Q: How does a nanobody grip a site that mixes greasy side chains, acidic groups and exposed loop backbone? The target is a DUF4777 domain-containing protein from Glossina, possibly just one domain of it.

Target sequence: MPVKVSKQIKDVVMRSLKELREPASYAVIVNHIADKTGIHPEVITMWTPRALNTFIQHGFVEKIEDKYQLAQSGRDAQASSDRS

Starting nanobody: QVQLVETGGGLVQTGGSLRLSCKASGRTFSEYNMGWFRQAPGKERDFVAKINWSGRTITYADSVKGRFTISRDNASNMVYLLMNNLKPEDTAVYYCAATRYVVTADGELVKKTYWGQGTQVTVSS

The predicted pose of the binder on its target:
């Protein structure tokens, strides 16, 4: 069953990655969201893989082996555009 | 979808103790975050304590910290509120609440809350 990934859901996942401050496995991300929000892991796993894949496709997140982390490339591009 | 029944209320003198119990019906109890709320005459329903689905995260209202203890037993589908050193201002109807998140077809998170009928706690001076 496809589950849409709303802005609200994307924001929850992105906040988790920022708060973890280090590369994290899928399980670590799910547990962090569950602990911070009170959302049960069964609900979180319905949408987290899609949100992470969306972030990877847009260059905001990198997956290296089994861990996810924020990508630096998006910030570098943002900083360059601010000089015009 | 979940039914909650509170018990253990009653009349107690200042300084006394009571333990409230909340029995949940349903086989998905372990997925619910549970809480206790109270409503004094003429006032809005106030937060007292909550405990998440895993039991690892517990929060209390400032007015009850150090006096009240929330706990849960997923094997018996029970939530408890142990109330020590009771004061007249604790007089209220106490409600058990169960919450969980669901995801809509539009991908939005919606919190669903279920309430018990309440149990009266009266603290005499």
């Amino acid at each position: 069953m496809p589950v849409k990934v709303s802005k609200q859901i994307k924001d929850v996942v992105m906040r988790s990655l920022k708060e973890l401050r280090e590369p994290a496995s899928y399980a670590v991300i799910v547990n962090h969201i569950a602990d911070k929000t009170g959302i049960h892991p069964e609900v979180i796993t319905m949408w987290t893989p899609r949100a992470l894949n969306t972030f990877i496709q847009h260059g905001f997140v990198e997956k290296i082996e089994d861990k996810y982390q924020l990508a630096q490339s998006g910030r570098d591009a943002q900083a360059s555009s601010d000089r015009s | 979808q979940v039914q909650l029944v509170e018990t253990g209320g009653g009349l107690v003198q200042t300084g006394g103790s009571l333990r409230l119990s909340c029995k949940a019906s349903g086989r998905t109890f372990s997925e619910y975050n549970m809480g206790w709320f109270r409503q004094a005459p003429g006032k809005e329903r106030d937060f007292v304590a909550k405990i998440n689905w895993s039991g690892r995260t517990i929060t209390y209202a400032d007015s009850v910290k150090g006096r009240f203890t929330i706990s849960r037993d997923n094997a018996s589908n029970m939530v408890y509120l142990l109330m020590n050193n009771l004061k007249p201002e604790d007089t209220a109807v106490y409600y058990c609440a169960a919450t969980r998140y669901v995801v809509t077809a539009d991908g939005e998170l919606v919190k669903k809350t279920y309430w018990g009928q309440g149990t009266q706690v009266t603290v005499s001076s």

A: It has to cover nonpolar surface while giving buried polar groups a partner. None of these binders has been made or assayed, so every structure and binding effect is a prediction. Numbering runs sequentially along each chain, without an antibody scheme.

At the start, CDR1 and CDR2 sit along the target's Ala34 to Glu42 stretch, while CDR3 reaches its Val3, Ser6, Gln8, Gly38 and Ile39. Each round mutates the parent, meaning the best nanobody so far.

Q: What does Asn33Tyr do in CDR1?

A: It is expected to give a weaker binder and is dropped. Asn33 hydrogen-bonds to the backbone of target Gly38, whereas the tyrosine variant has no reliable placement. The ring may be too large for that close approach.

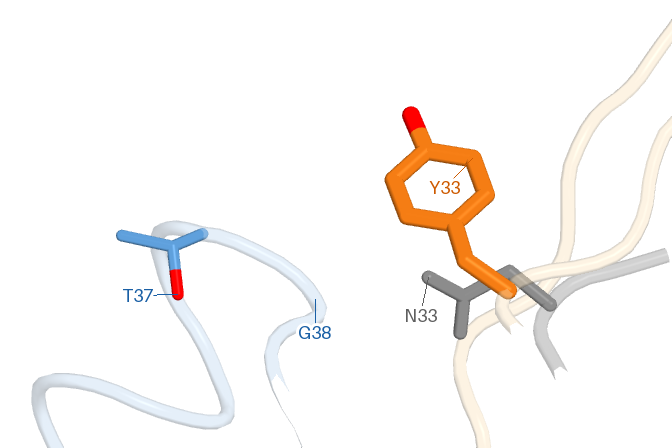
Asn33Tyr near target Thr37 and Gly38, with the old side chain gray, the new one orange and target residues blue. Each close-up shows one of several predicted models, with close polar atoms joined by dashes; only those that persist from model to model count as bonds in the text.

Q: What about Arg100Pro, Tyr101Trp and Leu109Tyr in CDR3?

A: A weaker binder is expected, so the parent stays. In it, Arg100 grazes target Val43, Tyr101 lies against target Gly38 and Ile39, and Leu109 against target Gln8 and Ile39. The variant's position is uncertain, and no single mutation can be blamed.

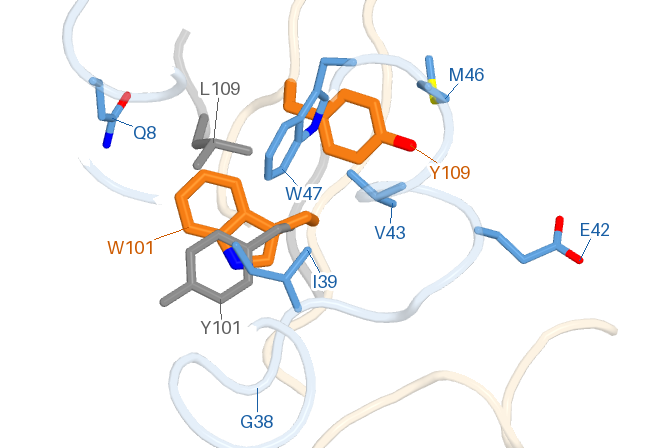
Leu109Tyr and Tyr101Trp, laid onto the parent's pose, near target Gln8, Ile39 and Trp47.

Q: And Glu31Lys in CDR1 with Asn52Ile in CDR2?

A: This is expected to be a stronger binder and becomes the parent. Glu31 sits near the like charge of target Glu42; Lys31 forms a salt bridge with it and still touches target His40. Ile52 rests on target Asp35 and Gly38, where asparagine has no steady contact. Both charge pairing and added packing plausibly help, though their shares are unknown.

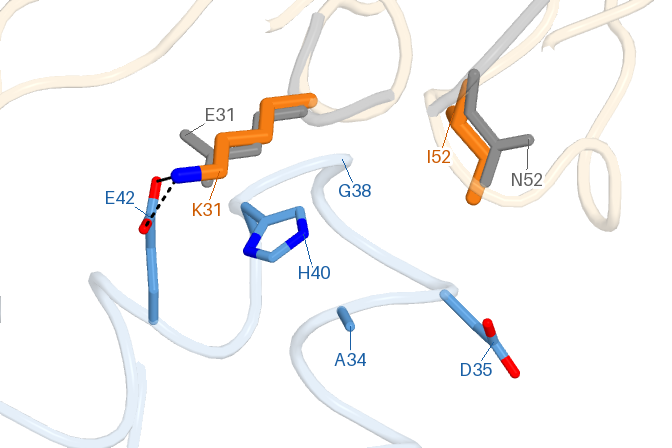
Glu31Lys and Asn52Ile beside target Asp35, Gly38, His40 and Glu42.

Q: How do Asn33Ser, Val103Tyr and Asp106Tyr fare?

A: They are expected to make a weaker binder and are set aside. Ser33 keeps the hydrogen bond to target Gly38 but loses the packing there. In CDR3, Val103 touches target Pro2 and Trp47, while Tyr103 covers target Ile9, Val43, Met46 and Trp47, hydrogen-bonding to the last. Tyr106 finds no steady partner, and binder Leu109 loses target Ile9. The broader contact at 103 apparently fails to offset the other changes.

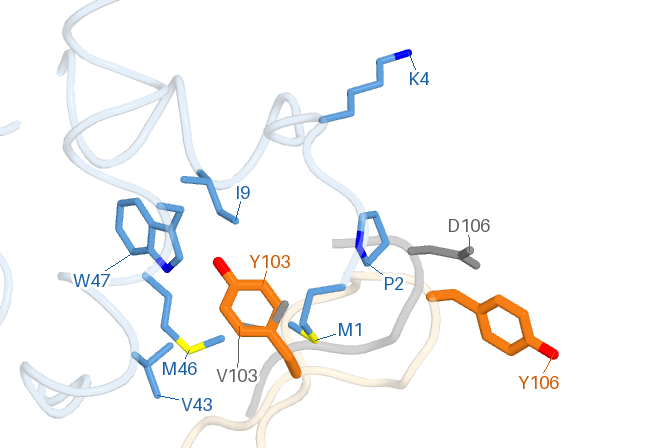
Val103Tyr and Asp106Tyr with target Lys4, Ile9, Val43, Met46 and Trp47.

Q: What comes of Asn33His with Leu109Phe?

A: A much weaker binder is expected, and neither is kept. The parent's Asn33 holds target Gly38, and the Leu109 backbone hydrogen-bonds to target Gln8. The variant has no dependable pose, perhaps because either ring crowds a snug spot.

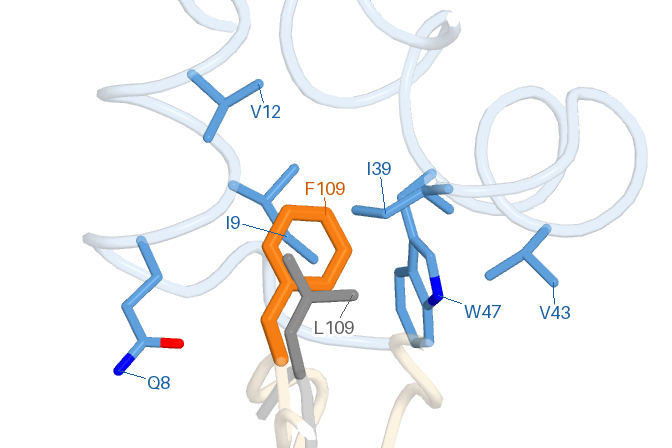
Leu109Phe near target Gln8, Ile9, Ile39 and Trp47.

Q: And Ser30Phe in CDR1, with Glu108Tyr and Leu109Pro?

A: This too is expected to be a far weaker binder, leaving the parent in place. Ser30 and Glu108 make little or no contact, but Leu109 nestles against target Gln8 and Ile9. Proline restricts the backbone and lacks an amide hydrogen, which might disturb that anchor, though the variant cannot be placed well enough to tell.

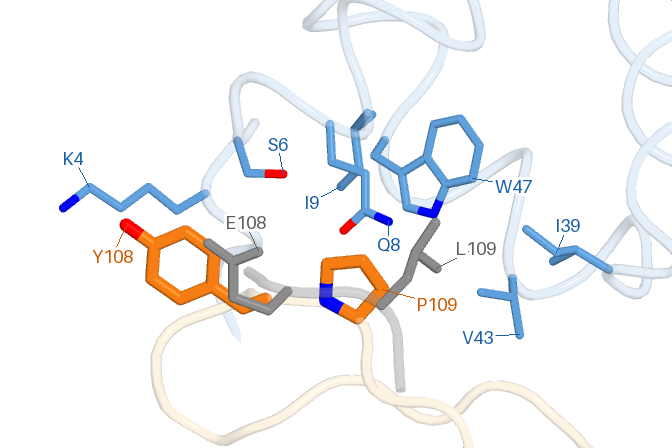
Leu109Pro and Glu108Tyr near target Ser6, Gln8 and Ile9.

Q: What does Thr57Glu do in CDR2?

A: It is expected to be about as strong a binder as the parent, which stays. Threonine hydrogen-bonds to the backbone of target Asp35, while glutamate simply leans on that residue. The trade seems roughly even.

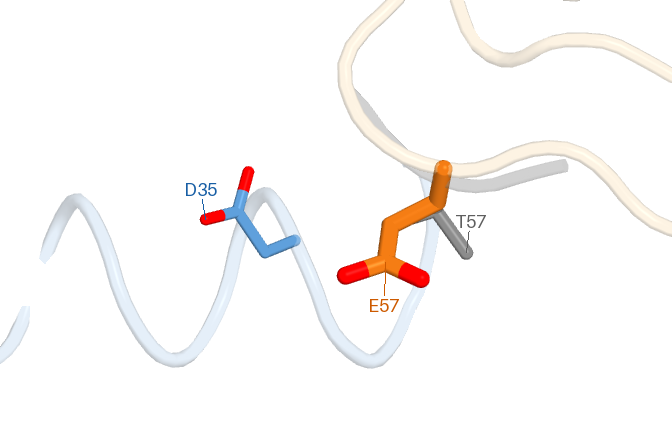
Thr57Glu beside target Asp35.

Q: What about Lys31Tyr, Tyr101Leu and Ala105Glu?

A: The expectation is a much weaker binder, so they are discarded. Tyrosine cannot supply Lys31's salt bridge to target Glu42, and leucine removes the ring lying on target Gly38 and Ile39. Ala105 only brushes target Pro2. With no trustworthy pose for the variant, the cause stays open.

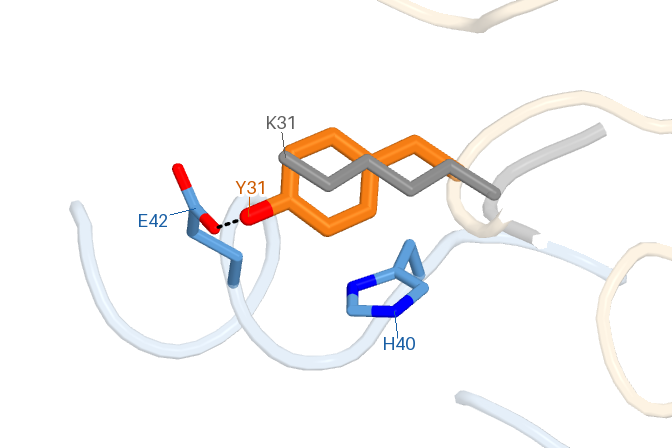
Lys31Tyr near target His40 and Glu42.

Q: And Thr57Glu together with Thr99Asp and Arg100Met?

A: Here a stronger binder is expected, and it becomes the parent. Glu57 again trades a hydrogen bond for packing on target Asp35. CDR3 positions 99 and 100 have no steady target contact before or after. Yet binder Val103 gains target Val3 and Val43, and binder Ala105 forms a backbone-to-backbone hydrogen bond with target Lys4, although binder Leu109 loses target Ile9. Since Thr57Glu alone is neutral, the other mutations may act by reshaping CDR3.

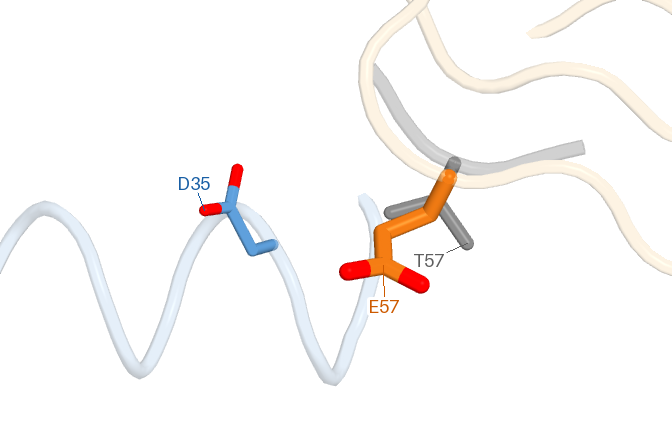
Thr57Glu next to target Asp35.

Q: How do Trp53Met in CDR2 and Leu109Ile turn out?

A: They are expected to yield a far weaker binder and are not retained. The parent's Trp53 spreads over target Gly38, His40 and Pro41, and Leu109 fits against target Gln8 and Ile39. The variant's placement is unresolved. Methionine lacks the flat ring and isoleucine branches nearer the backbone, so either could spoil the fit.

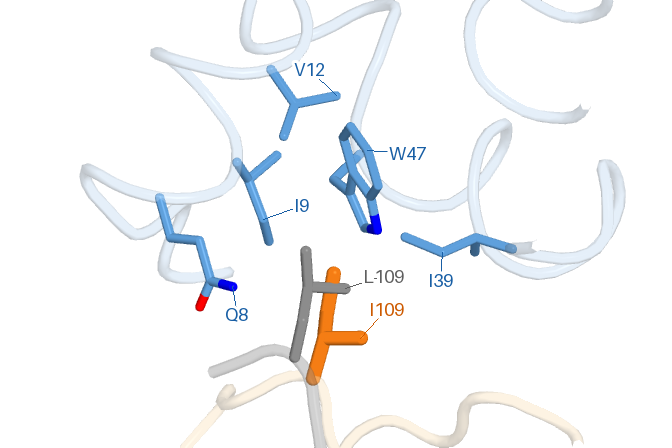
Leu109Ile near target Gln8, Ile9, Ile39 and Trp47.

Q: What does Tyr101Trp do alone?

A: It is expected to make a stronger binder and is carried forward. Tyrosine lies on target Gly38 and Ile39; tryptophan keeps the Ile39 contact and hydrogen-bonds to the backbone of target Thr37, presumably through its indole NH. Binder Val103 also gains target Met46. The earlier setback with this mutation may therefore reflect its companions or that parent.

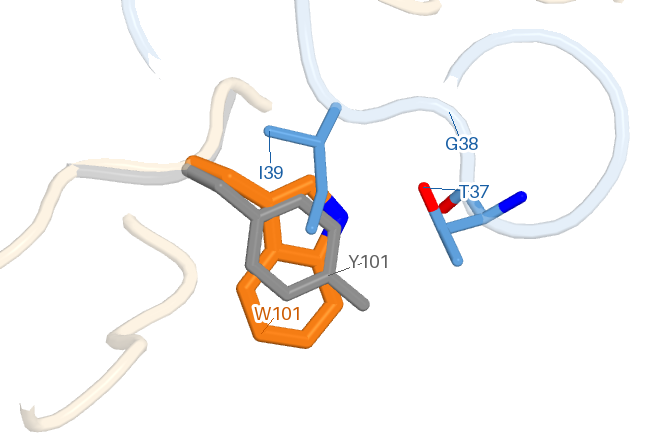
Tyr101Trp beside target Thr37, Gly38 and Ile39.

Q: And Glu57Asp with Asp106Leu?

A: The variant is expected to be a weaker binder, so the parent stands. The shorter Asp57 hardly reaches target Asp35, and position 106 still only skims target Lys4 and Ser6. Binder Trp101 loses its hydrogen bond to target Thr37, suggesting a cost that spreads beyond the mutated positions.

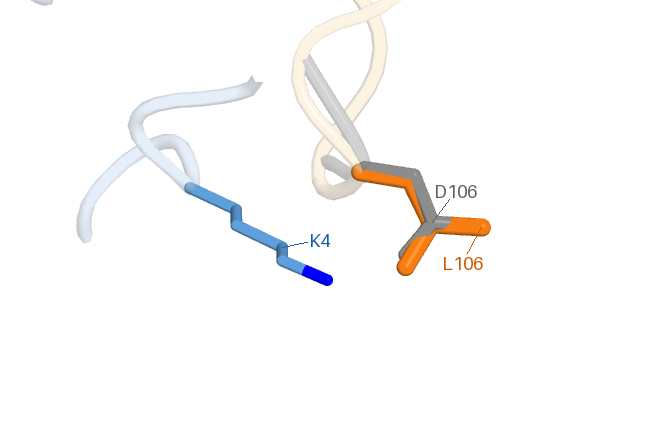
Asp106Leu near target Lys4.

Q: What about Trp101Ile, Val103Ile and Ala105Leu?

A: An equally strong binder is expected, more or less, and the parent is unchanged. Ile101 keeps target Ile39 but loses the hydrogen bond to target Thr37. Ile103 adds target Ile9, and Leu105 adds target Met1 while preserving the backbone bond to target Lys4. Binder Leu109 loses target Trp47. Extra nonpolar contact may balance the losses.

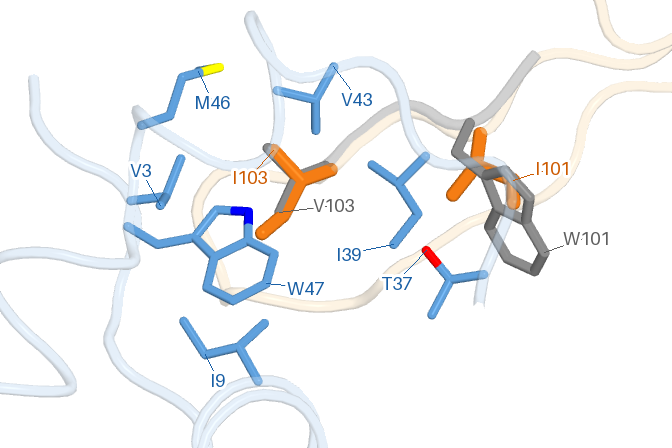
Val103Ile and Trp101Ile among target Val3, Ile9, Thr37, Ile39 and Trp47.

Q: What happens with Glu57Thr, Trp101Tyr and Glu108Gly?

A: A much weaker binder is expected, and all are dropped. Thr57 regains its hydrogen bond to the backbone of target Asp35, but Tyr101 lacks the one to target Thr37. Binder Val103 loses target Val3, Ala105 loses its bond to target Lys4, and Leu109 swaps target Ile39 for Ile9. Position 108 makes little contact either way, but glycine's flexibility might loosen CDR3.

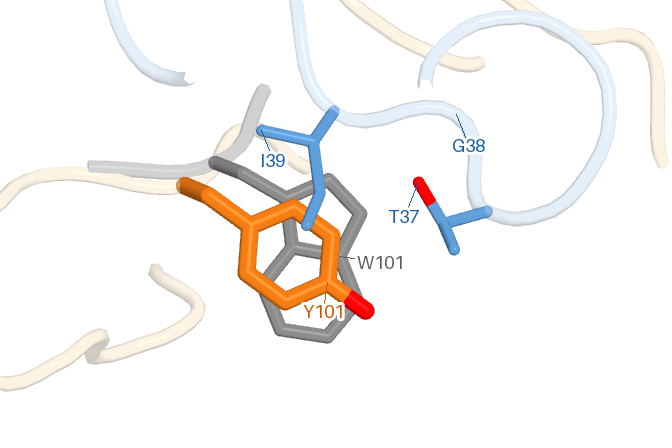
Trp101Tyr near target Thr37, Gly38 and Ile39.

Q: And Asp106Gln with Glu108Asn?

A: This is expected to be a binder of similar strength, so the parent remains. Before and after, 106 just brushes target Lys4 and Ser6, and 108 target Gln8. These peripheral charges appear dispensable.

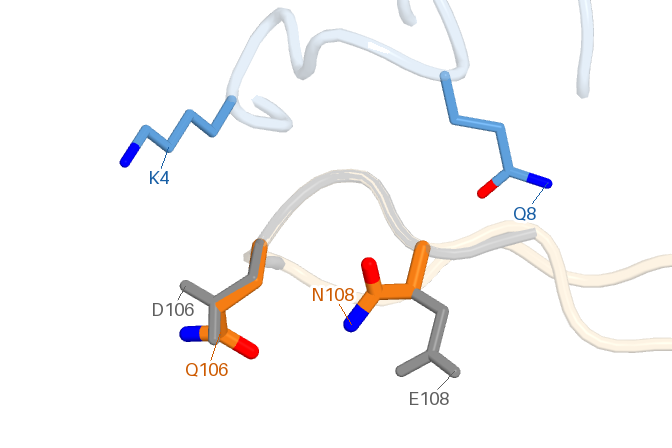
Asp106Gln and Glu108Asn near target Lys4 and Gln8.

Q: What of Arg56His in CDR2 with Gly107Thr in CDR3?

A: Together they are expected to give a far weaker binder and are left behind. Arg56's salt bridge with target Asp35 becomes a hydrogen bond. Gly107's backbone bonds to target Ser6, whereas Thr107's pairs with target Val5. Binder Asp106 takes over from Ala105 in bonding to target Lys4, and binder Val103 trades target Val3 and Met46 for Val5. The lost charge pair, the shifted loop or both could be responsible.

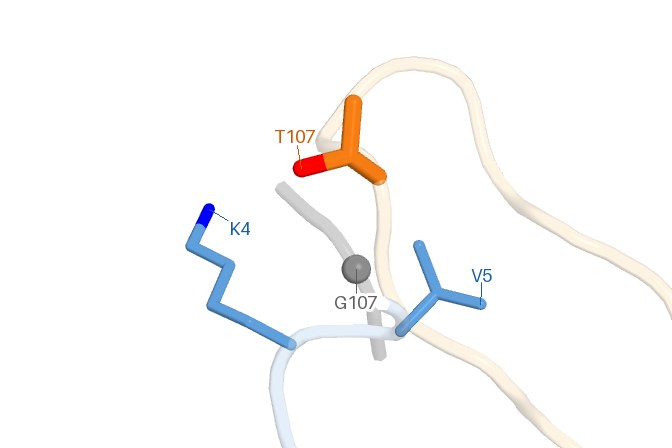
Gly107Thr near target Lys4 and Val5, with the old binder laid onto the new pose.

Q: Which design comes out best overall?

A: The one carrying Glu31Lys, Asn52Ile, Thr57Glu, Thr99Asp, Arg100Met and Tyr101Trp. It is expected to be a much stronger binder than the starting nanobody, with a confidently modelled interface.

Final sequence: QVQLVETGGGLVQTGGSLRLSCKASGRTFSKYNMGWFRQAPGKERDFVAKIIWSGREITYADSVKGRFTISRDNASNMVYLLMNNLKPEDTAVYYCAADMWVVTADGELVKKTYWGQGTQVTVSS

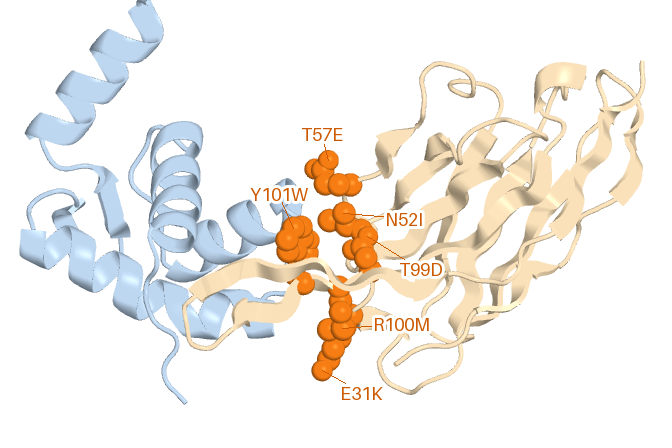
The whole final complex, with the target pale blue, the binder pale orange and side chains that differ from the start as orange spheres.

Q: So what does this target want from a binder?

A: The predictions favor positive charges at binder positions 31 and 56, facing target Glu42 and Asp35. They favor a compact hydrogen-bonding residue at 33 against target Gly38, with isoleucine at 52 and tryptophan at 53 covering the surface nearby. In CDR3, they favor tryptophan over tyrosine at 101, and valine or possibly isoleucine at 103 against target Val3, Val43, Met46 and Trp47. The backbones of binder Ala105, Gly107 and Leu109 fasten the loop to target Lys4, Ser6 and Gln8, perhaps aided indirectly by Asp99 and Met100.

The predictions argue against a bulky ring at 33. They also discourage replacing Trp53, Gly107 or Leu109, or removing either salt bridge, although those changes come only in combination with others. Binder positions 106 and 108 tolerate neutral polar side chains, but variants with greasy residues there, or glycine at 108, are all predicted to bind more weakly.